# A nanobody against gliding motility protein GldC

The surface of gliding motility protein GldC covered by this nanobody ran from a pair of strands, across an aspartate-rich loop, to a helix bearing both acidic and basic side chains.

Target sequence: MSNETNNEIVKSSQIRFNVMLDKENLPVQIQWDADDADVDGLQESKAVILSLWDGLQQNALRIDLWTKDMNVEEMNLFMFQTLSTLGDTYERATNNPELAKEIREFAHHFGYKAEVFGPDHVH

Starting nanobody: QVQLAESGGGLVQPGGSLRLSCSASGGSFSLMDFGWYRQAPGKQRELVASIGALIFGGTNYADSVKGRFTISRDNVEKRVYLEMNNLKPEDTAVYYCNAIDYGEHYWGQGTQVTVSS

Backbone model:
Amino acid sequence: MSNETNNEIVKSSQIRFNVMLDKENLPVQIQWDADDADVDGLQESKAVILSLWDGLQQNALRIDLWTKDMNVEEMNLFMFQTLSTLGDTYERATNNPELAKEIREFAHHFGYKAEVFGPDHVH
Amino acid sequence: QVQLAESGGGLVQPGGSLRLSCSASGGSFSLMDFGWYRQAPGKQRELVASIGALIFGGTNYADSVKGRFTISRDNVEKRVYLEMNNLKPEDTAVYYCNAIDYGEHYWGQGTQVTVSS
Repeated sequence: MSNETNNEIVKSSQIRFNVMLDKENLPVQIQWDADDADVDGLQESKAVILSLWDGLQQNALRIDLWTKDMNVEEMNLFMFQTLSTLGDTYERATNNPELAKEIREFAHHFGYKAEVFGPDHVH
Repeated sequence: QVQLAESGGGLVQPGGSLRLSCSASGGSFSLMDFGWYRQAPGKQRELVASIGALIFGGTNYADSVKGRFTISRDNVEKRVYLEMNNLKPEDTAVYYCNAIDYGEHYWGQGTQVTVSS
């Protein structure tokens, strides 16, 4: 009669990555897809930063990779956007807007220093 | 680029209900994160509810609206909704739809919600 519905598994869903390697085992292409994405076929990516939280060990396992043709300018922009969206994720996950704002402010500081902003970087 | 348009605001008595709708065009809807924010006069814009991309993005709510507001998304119609029940005068604000696409924030123009007896 009483149910503990938090433990019931009713669906599974996958996020998948394909990493294509050259003869020296360097990534030359990264593709991804996900169940329930409304995109057509496998999507291309030049970089992945994946952080996996192990609740038992209380640490984050990192899987970071990028293709050979990822240049520094793209990496700077990628890092800026990653930092900025971590602020958004933090606010949504914790409802702590003040600390999320500090993360976003650091992201902007990084972006300024790494020169990722175009003609409008003076805002 | 991504364009957002809100609708459904209005004047309602305390205890009443409203449903806000946000239509999104441009980009890949299923891959966007969405939020509803509100701003009362003289106050900072605050996050009210959020819903993540794909089917993994759970919902989150500000404490002041938990149990009264429900965010949802319709990937077929490319719309995000905010069901607001048991409205209180302190819910009076301009409500903004927000989307995050490729790390960039997009905002609608806002819709006024006024809760007054």

Structures and binding outcomes alike were predicted by a computer model of the interface, with nothing measured. Numbering is sequential along each chain and follows no antibody scheme.

At the start, the binder's CDR1 and CDR2 lay over the target's strands and its loop around Asp38. On the target's helix, Arg92 formed a salt bridge with binder Asp33, and Asp88 hydrogen-bonded to His105 of CDR3. A script made each mutant from the best design so far, called the parent.

## 1. Leucine 54 to valine

Changing leucine 54 to valine in CDR2 seemed to hurt predicted binding. Leu54 had rested against Ala37 in the target's loop. The mutant could not be placed reliably, so I can only infer that the shorter valine fell short of that surface.

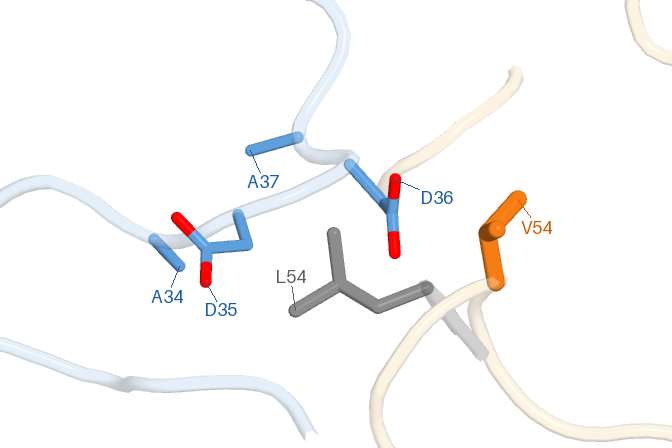
Leucine 54 to valine beside target Asp36 and Ala37, with the old side chain gray, the new one orange and target residues blue. In every panel, a dashed line is a polar contact in that particular model; the text counts only contacts that most of the models share.

## 2. Leucine 31 to glutamate

With leucine 31 changed to glutamate, the binder made a weaker modelled interaction than the parent. This CDR1 leucine had lain against target Trp32. A carboxylate would be a poor substitute in that hydrophobic contact, especially so near an acidic loop.

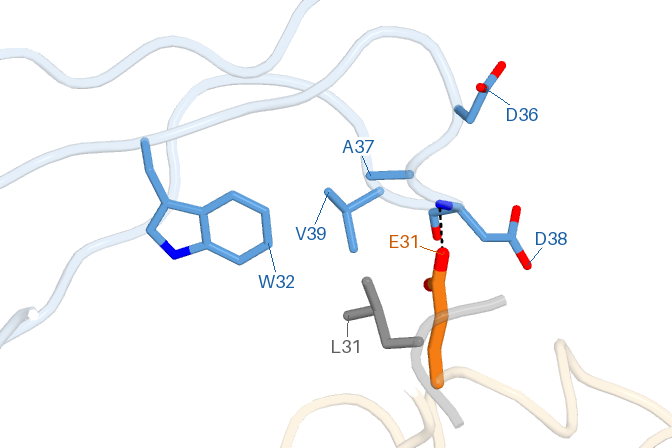
Leucine 31 to glutamate, with target Trp32 and Asp38.

## 3. Glycine 103 to leucine

My read of the prediction for glycine 103 to leucine was a probable loss of affinity. Gly103, in CDR3, had only brushed Gln81 and Thr85 on the target's helix. Leucine may have crowded the helix or disfavored a backbone turn that glycine allowed.

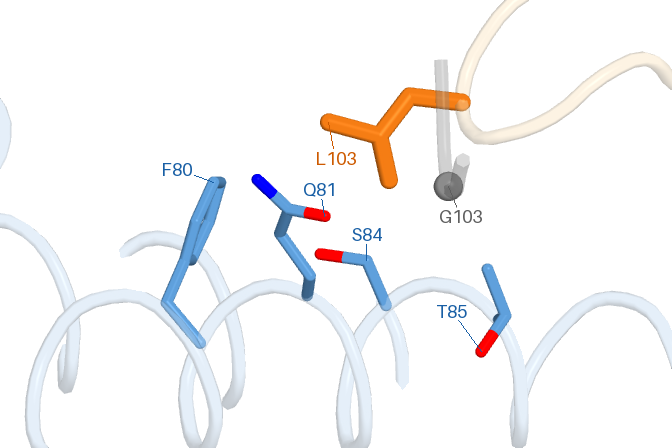
Glycine 103 to leucine, with target Gln81, Ser84 and Thr85.

## 4. Leucine 31 to arginine, isoleucine 55 to glutamine

Changing leucine 31 to arginine and isoleucine 55 to glutamine appeared to weaken computed binding. Leu31 had met target Trp32, while Ile55 in CDR2 had leaned on target Lys11 and Asp36. Both changes put polar groups where hydrocarbon had packed, and either could have been responsible.

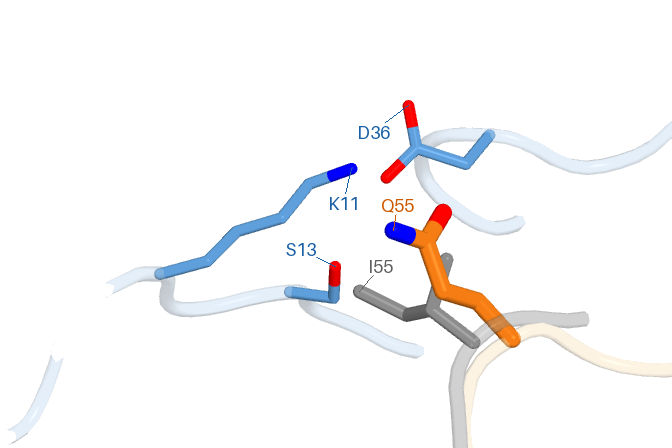
Isoleucine 55 to glutamine, with target Lys11, Ser13 and Asp36.

## 5. Serine 28 to glycine, leucine 31 to proline

Carrying serine 28 to glycine and leucine 31 to proline, the binder was predicted to hold less tightly than the parent. Ser28 had only grazed target Asp38 and Val39. I suspect proline disturbed the contact with target Trp32 or bent CDR1, although the glycine could also have loosened that loop.

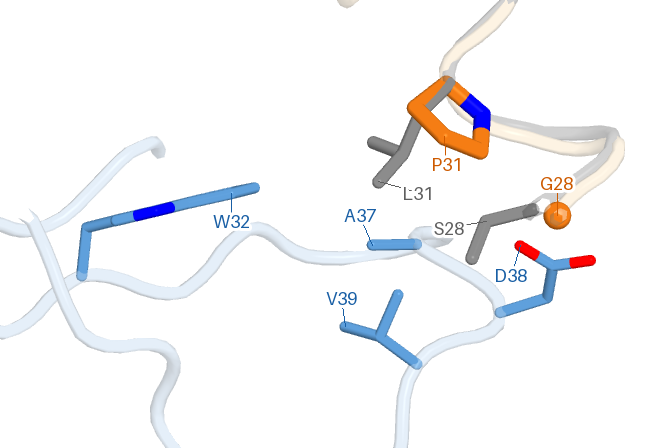
Leucine 31 to proline and serine 28 to glycine, laid onto the parent's pose beside target Trp32, Asp38 and Val39.

## 6. Phenylalanine 56 to asparagine

Phenylalanine 56 to asparagine probably cost affinity, going by the model. The CDR2 ring had covered target Ser13 and Ile15. A small amide would offer little to the hydrophobic Ile15, which plausibly explains the loss. The starting design remained the parent.

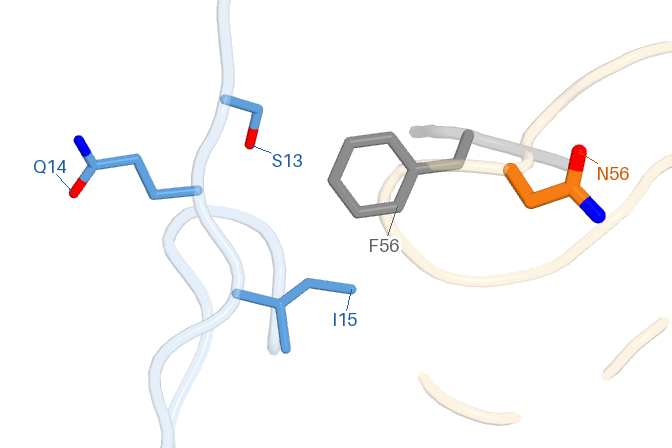
Phenylalanine 56 to asparagine, with target Ser13, Gln14 and Ile15.

## 7. Tyrosine 102 to serine

Changing tyrosine 102 to serine seemed to help predicted binding, and this mutant became the parent. The CDR3 tyrosine had skimmed target Gln81, and serine made similarly faint contact with Gln81 and Thr85. Those contacts hardly explain the gain, though shedding bulk may have let CDR3 settle against the helix.

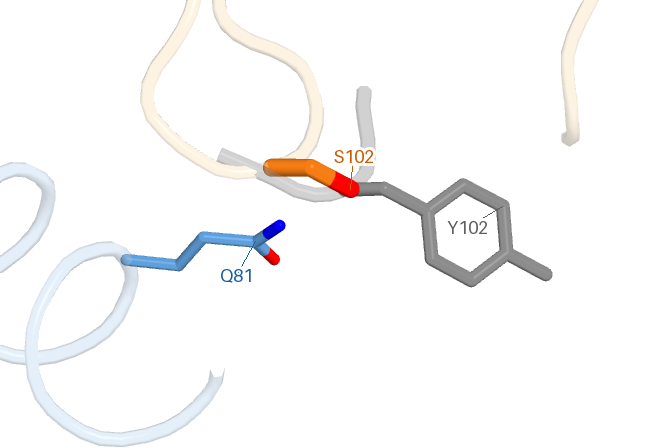
Tyrosine 102 to serine, with target Gln81.

## 8. Phenylalanine 29 to arginine

With phenylalanine 29 changed to arginine, the modelled interaction was weaker than the new parent's. Phe29 had hydrogen-bonded to target Asp38 through its backbone. Arginine could in principle do the same, so the ring perhaps mattered for holding CDR1 in shape.

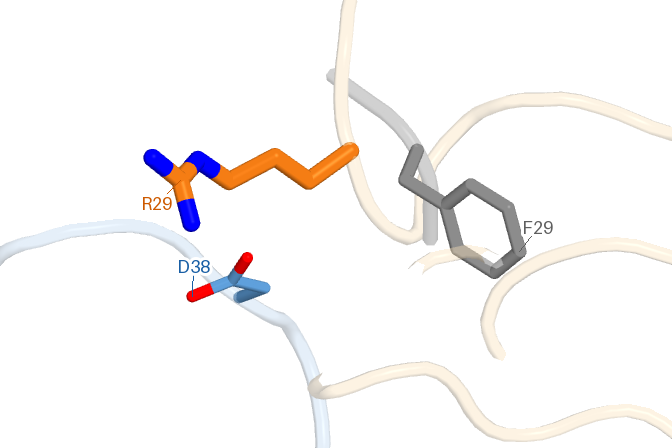
Phenylalanine 29 to arginine, with target Asp38.

## 9. Aspartate 33 to tryptophan

I read the prediction for aspartate 33 to tryptophan as a large loss of affinity. In the parent, this CDR1 aspartate sat against target Arg92, its salt-bridge partner in the starting design. Tryptophan removed the complementary charge and was probably too bulky beside the helix.

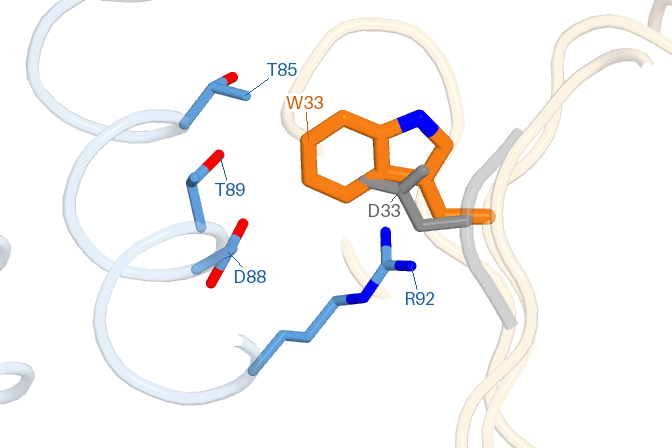
Aspartate 33 to tryptophan, with target Asp88 and Arg92.

## 10. Leucine 54 to arginine

Changing leucine 54 to arginine appeared to hurt computed binding badly. Leucine had contacted target Ala37, and the neighboring aspartates might have been expected to welcome a positive charge. No dependable arrangement emerged, but arginine may have been costly to bury or repelled by target Lys11.

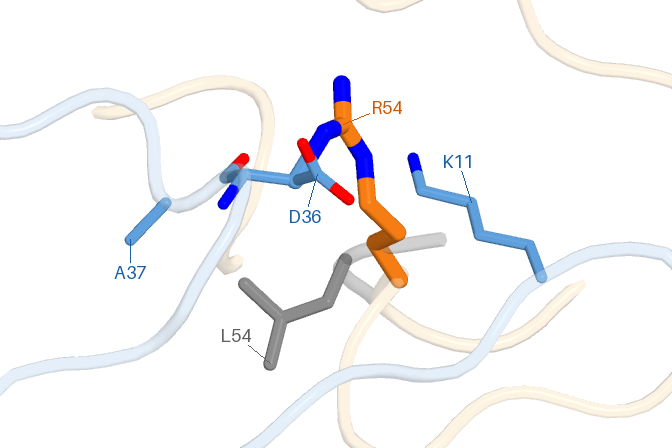
Leucine 54 to arginine, with target Lys11, Asp36 and Ala37.

## 11. Serine 30 to histidine, isoleucine 100 to valine

Carrying serine 30 to histidine and isoleucine 100 to valine, the binder had a far weaker predicted interaction than the parent. Ser30 in CDR1 had nestled against target Ala37 and Asp38, hydrogen-bonding to both the backbone and side chain of Asp38. Histidine may not have fitted there, while valine may have thinned the contact between CDR3 and target Asp88.

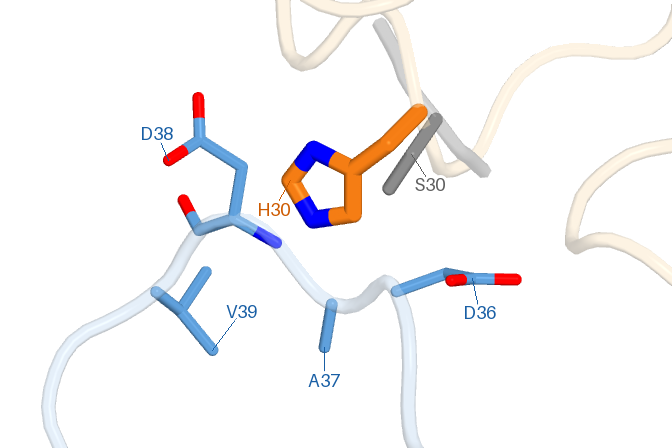
Serine 30 to histidine, with target Ala37 and Asp38.

## 12. Leucine 54 to phenylalanine, histidine 105 to asparagine

For leucine 54 to phenylalanine with histidine 105 to asparagine, the model pointed to a large drop in affinity. Leu54 had touched target Ala37, and His105 had both packed against and hydrogen-bonded to target Asp88. With the loop and helix contacts altered together, this mutant alone could not assign the blame.

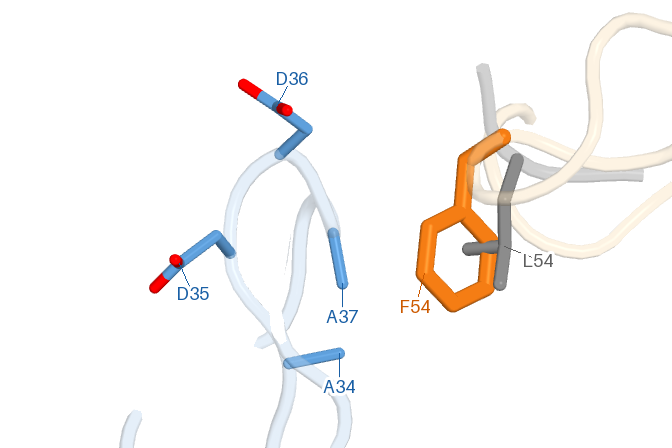
Leucine 54 to phenylalanine, with target Ala34, Asp36 and Ala37.

## 13. Serine 30 to glycine, serine 102 to aspartate

Changing serine 30 to glycine and serine 102 to aspartate seemed to weaken predicted binding sharply. Glycine removed the hydroxyl from the hydrogen-bond network around target Asp38. Aspartate placed a charge where Ser102 had lightly met target Gln81 and Thr85, on the same helix as Asp88. Either change could have hurt.

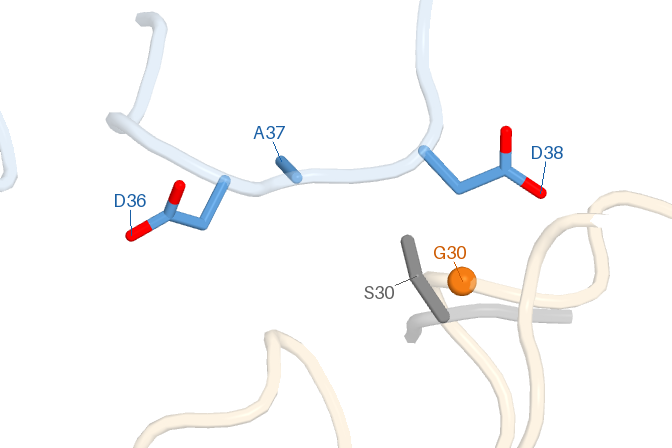
Serine 30 to glycine, with target Asp36, Ala37 and Asp38.

## 14. Glycine 103 to alanine, histidine 105 to lysine

With glycine 103 changed to alanine and histidine 105 to lysine, the computed interaction fell below the parent's. In this parent, the Gly103 backbone hydrogen-bonded to target Thr85, and His105 to target Asp88. Alanine may have strained the turn, and lysine, despite its suitable charge, may not have reproduced the ring's fit.

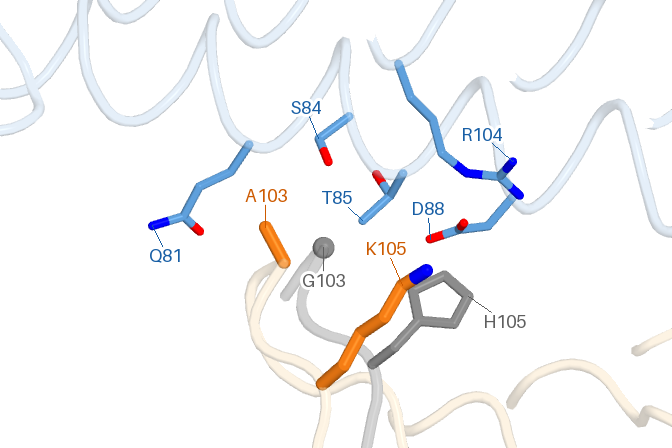
Glycine 103 to alanine and histidine 105 to lysine, with target Thr85 and Asp88.

## 15. Serine 28 to histidine, serine 30 to aspartate

My read on serine 28 to histidine with serine 30 to aspartate was a steep loss of predicted affinity. Ser28 had been peripheral, whereas Ser30 had bonded directly to target Asp38. Setting carboxylate against carboxylate seems the likelier cause, though the histidine was not tested separately.

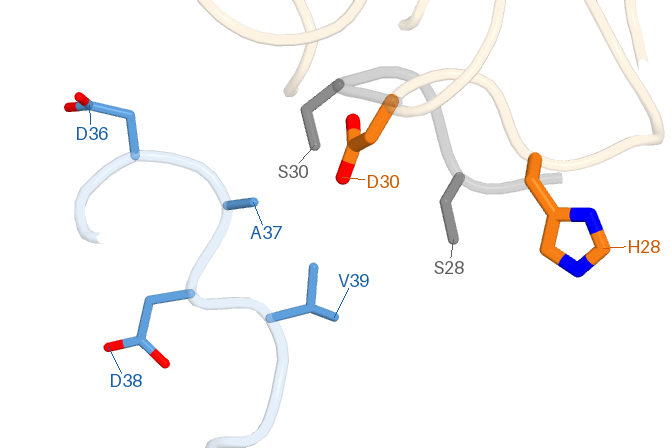
Serine 30 to aspartate and serine 28 to histidine, with target Asp38 and Val39.

## 16. Histidine 105 to asparagine

On its own, histidine 105 to asparagine appeared to damage modelled binding severely. Asparagine can donate hydrogen bonds, but it is shorter and probably could not engage target Asp88 as the imidazole had. This change was enough to account for mutant 12, leaving the effect of phenylalanine at position 54 unresolved.

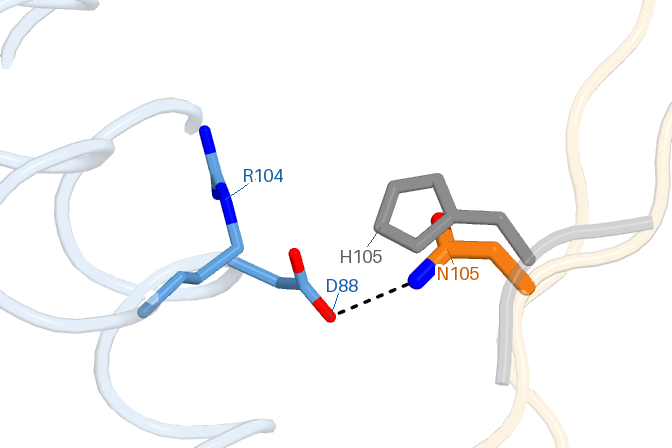
Histidine 105 to asparagine, with target Asp88 and Arg104.

## 17. Serine 28 to threonine, aspartate 33 to glutamate

Carrying serine 28 to threonine and aspartate 33 to glutamate, the binder was expected to bind more weakly than the parent. Ser28 had scarcely reached target Asp38 and Val39, while Asp33 had abutted target Arg92. Glutamate kept the charge, so side-chain length may have mattered, unless the threonine was responsible.

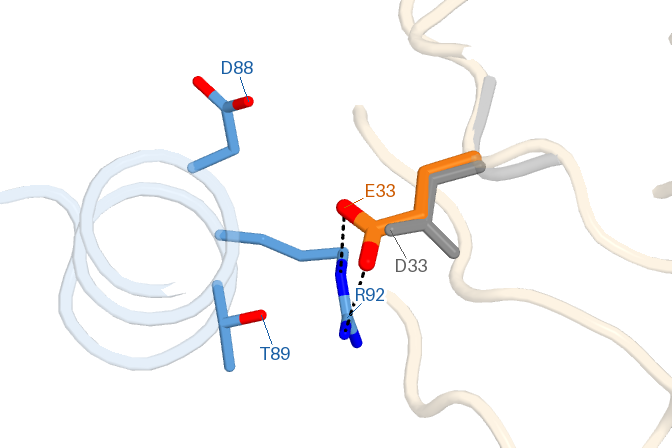
Aspartate 33 to glutamate, with target Asp88, Thr89 and Arg92.

## 18. Isoleucine 55 to lysine

Isoleucine 55 to lysine probably lowered affinity, according to the prediction. Ile55 had packed against target Lys11 and Asp36. Any attraction to the aspartate may have been outweighed by repulsion from Lys11 and the loss of compact, branched packing.

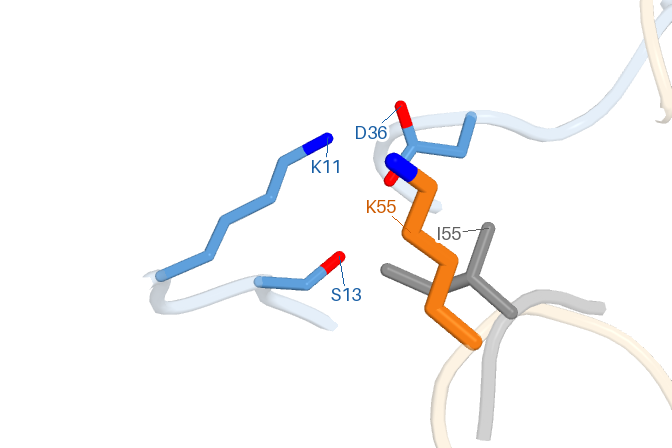
Isoleucine 55 to lysine, with target Lys11 and Asp36.

## 19. Serine 50 to glutamine, leucine 54 to tyrosine

Changing serine 50 to glutamine and leucine 54 to tyrosine seemed to help predicted binding greatly, and both CDR2 changes were kept. Gln50 lay against target Arg92, as serine had. Where leucine had met only target Ala37, Tyr54 also covered Ile15, Ala34 and Asp36, and hydrogen-bonded to Ser13 and the backbone of Asp35 and Asp36.

Elsewhere, binder Asn60 gained a hydrogen bond to the backbone of target Glu91, while binder Ser30 and Ile55 lost their packing against target Ala37 and Lys11, respectively. A ring tipped with a hydroxyl suits a patch of hydrophobic side chains and exposed backbone, so tyrosine offers a plausible explanation, but neither change was tested alone.

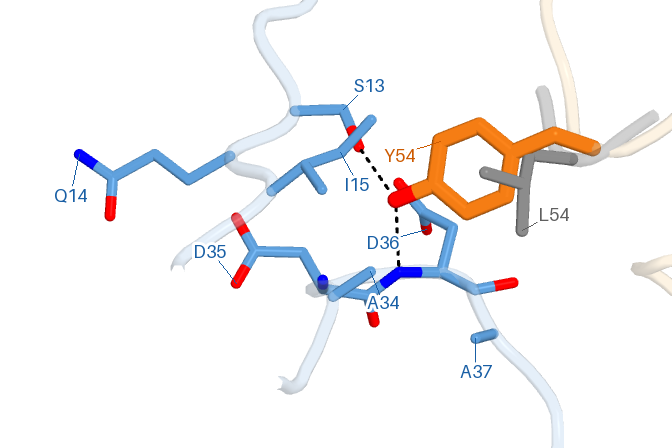
Leucine 54 to tyrosine, with target Ser13, Ile15 and Ala34 through Ala37.

## The final design and what GldC wants

The best design was mutant 19, which carried tyrosine 102 to serine, serine 50 to glutamine and leucine 54 to tyrosine. Its predicted binding was far better than the starting design's, although the modelled interface was only moderately confident.

Final nanobody: QVQLAESGGGLVQPGGSLRLSCSASGGSFSLMDFGWYRQAPGKQRELVAQIGAYIFGGTNYADSVKGRFTISRDNVEKRVYLEMNNLKPEDTAVYYCNAIDSGEHYWGQGTQVTVSS

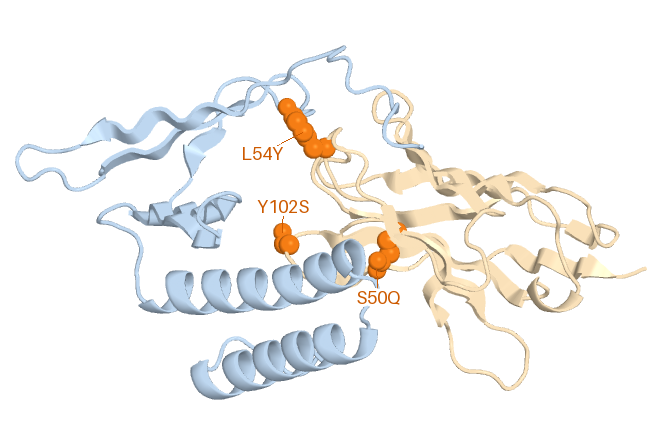
The final complex, with the target pale blue, the binder pale orange and side chains that differ from the start as orange spheres.

The predictions favor a binder that holds both the acidic loop and the helix. At the loop, they favor a small hydroxyl side chain at binder position 30 to bond with target Asp38, with Phe29 alongside. At the helix, they favor a short acid at position 33 facing target Arg92, and His105 with Ile100 against target Asp88. Framework Asn60 adds contacts with target Glu91, Arg92 and Asn95, and small residues suit binder positions 102 and 103.

Toward the strands, the predictions favor Tyr54, in combination with Gln50, and hydrophobic side chains at positions 55 and 56. Leu31 also fared better than every mutant that replaced it, although it was not among the final design's main contacts. The predictions argue against bulk at positions 33 and 103, against shortening His105 to asparagine, and against adding positive charge at 54 or 55 simply because the target's loop is acidic.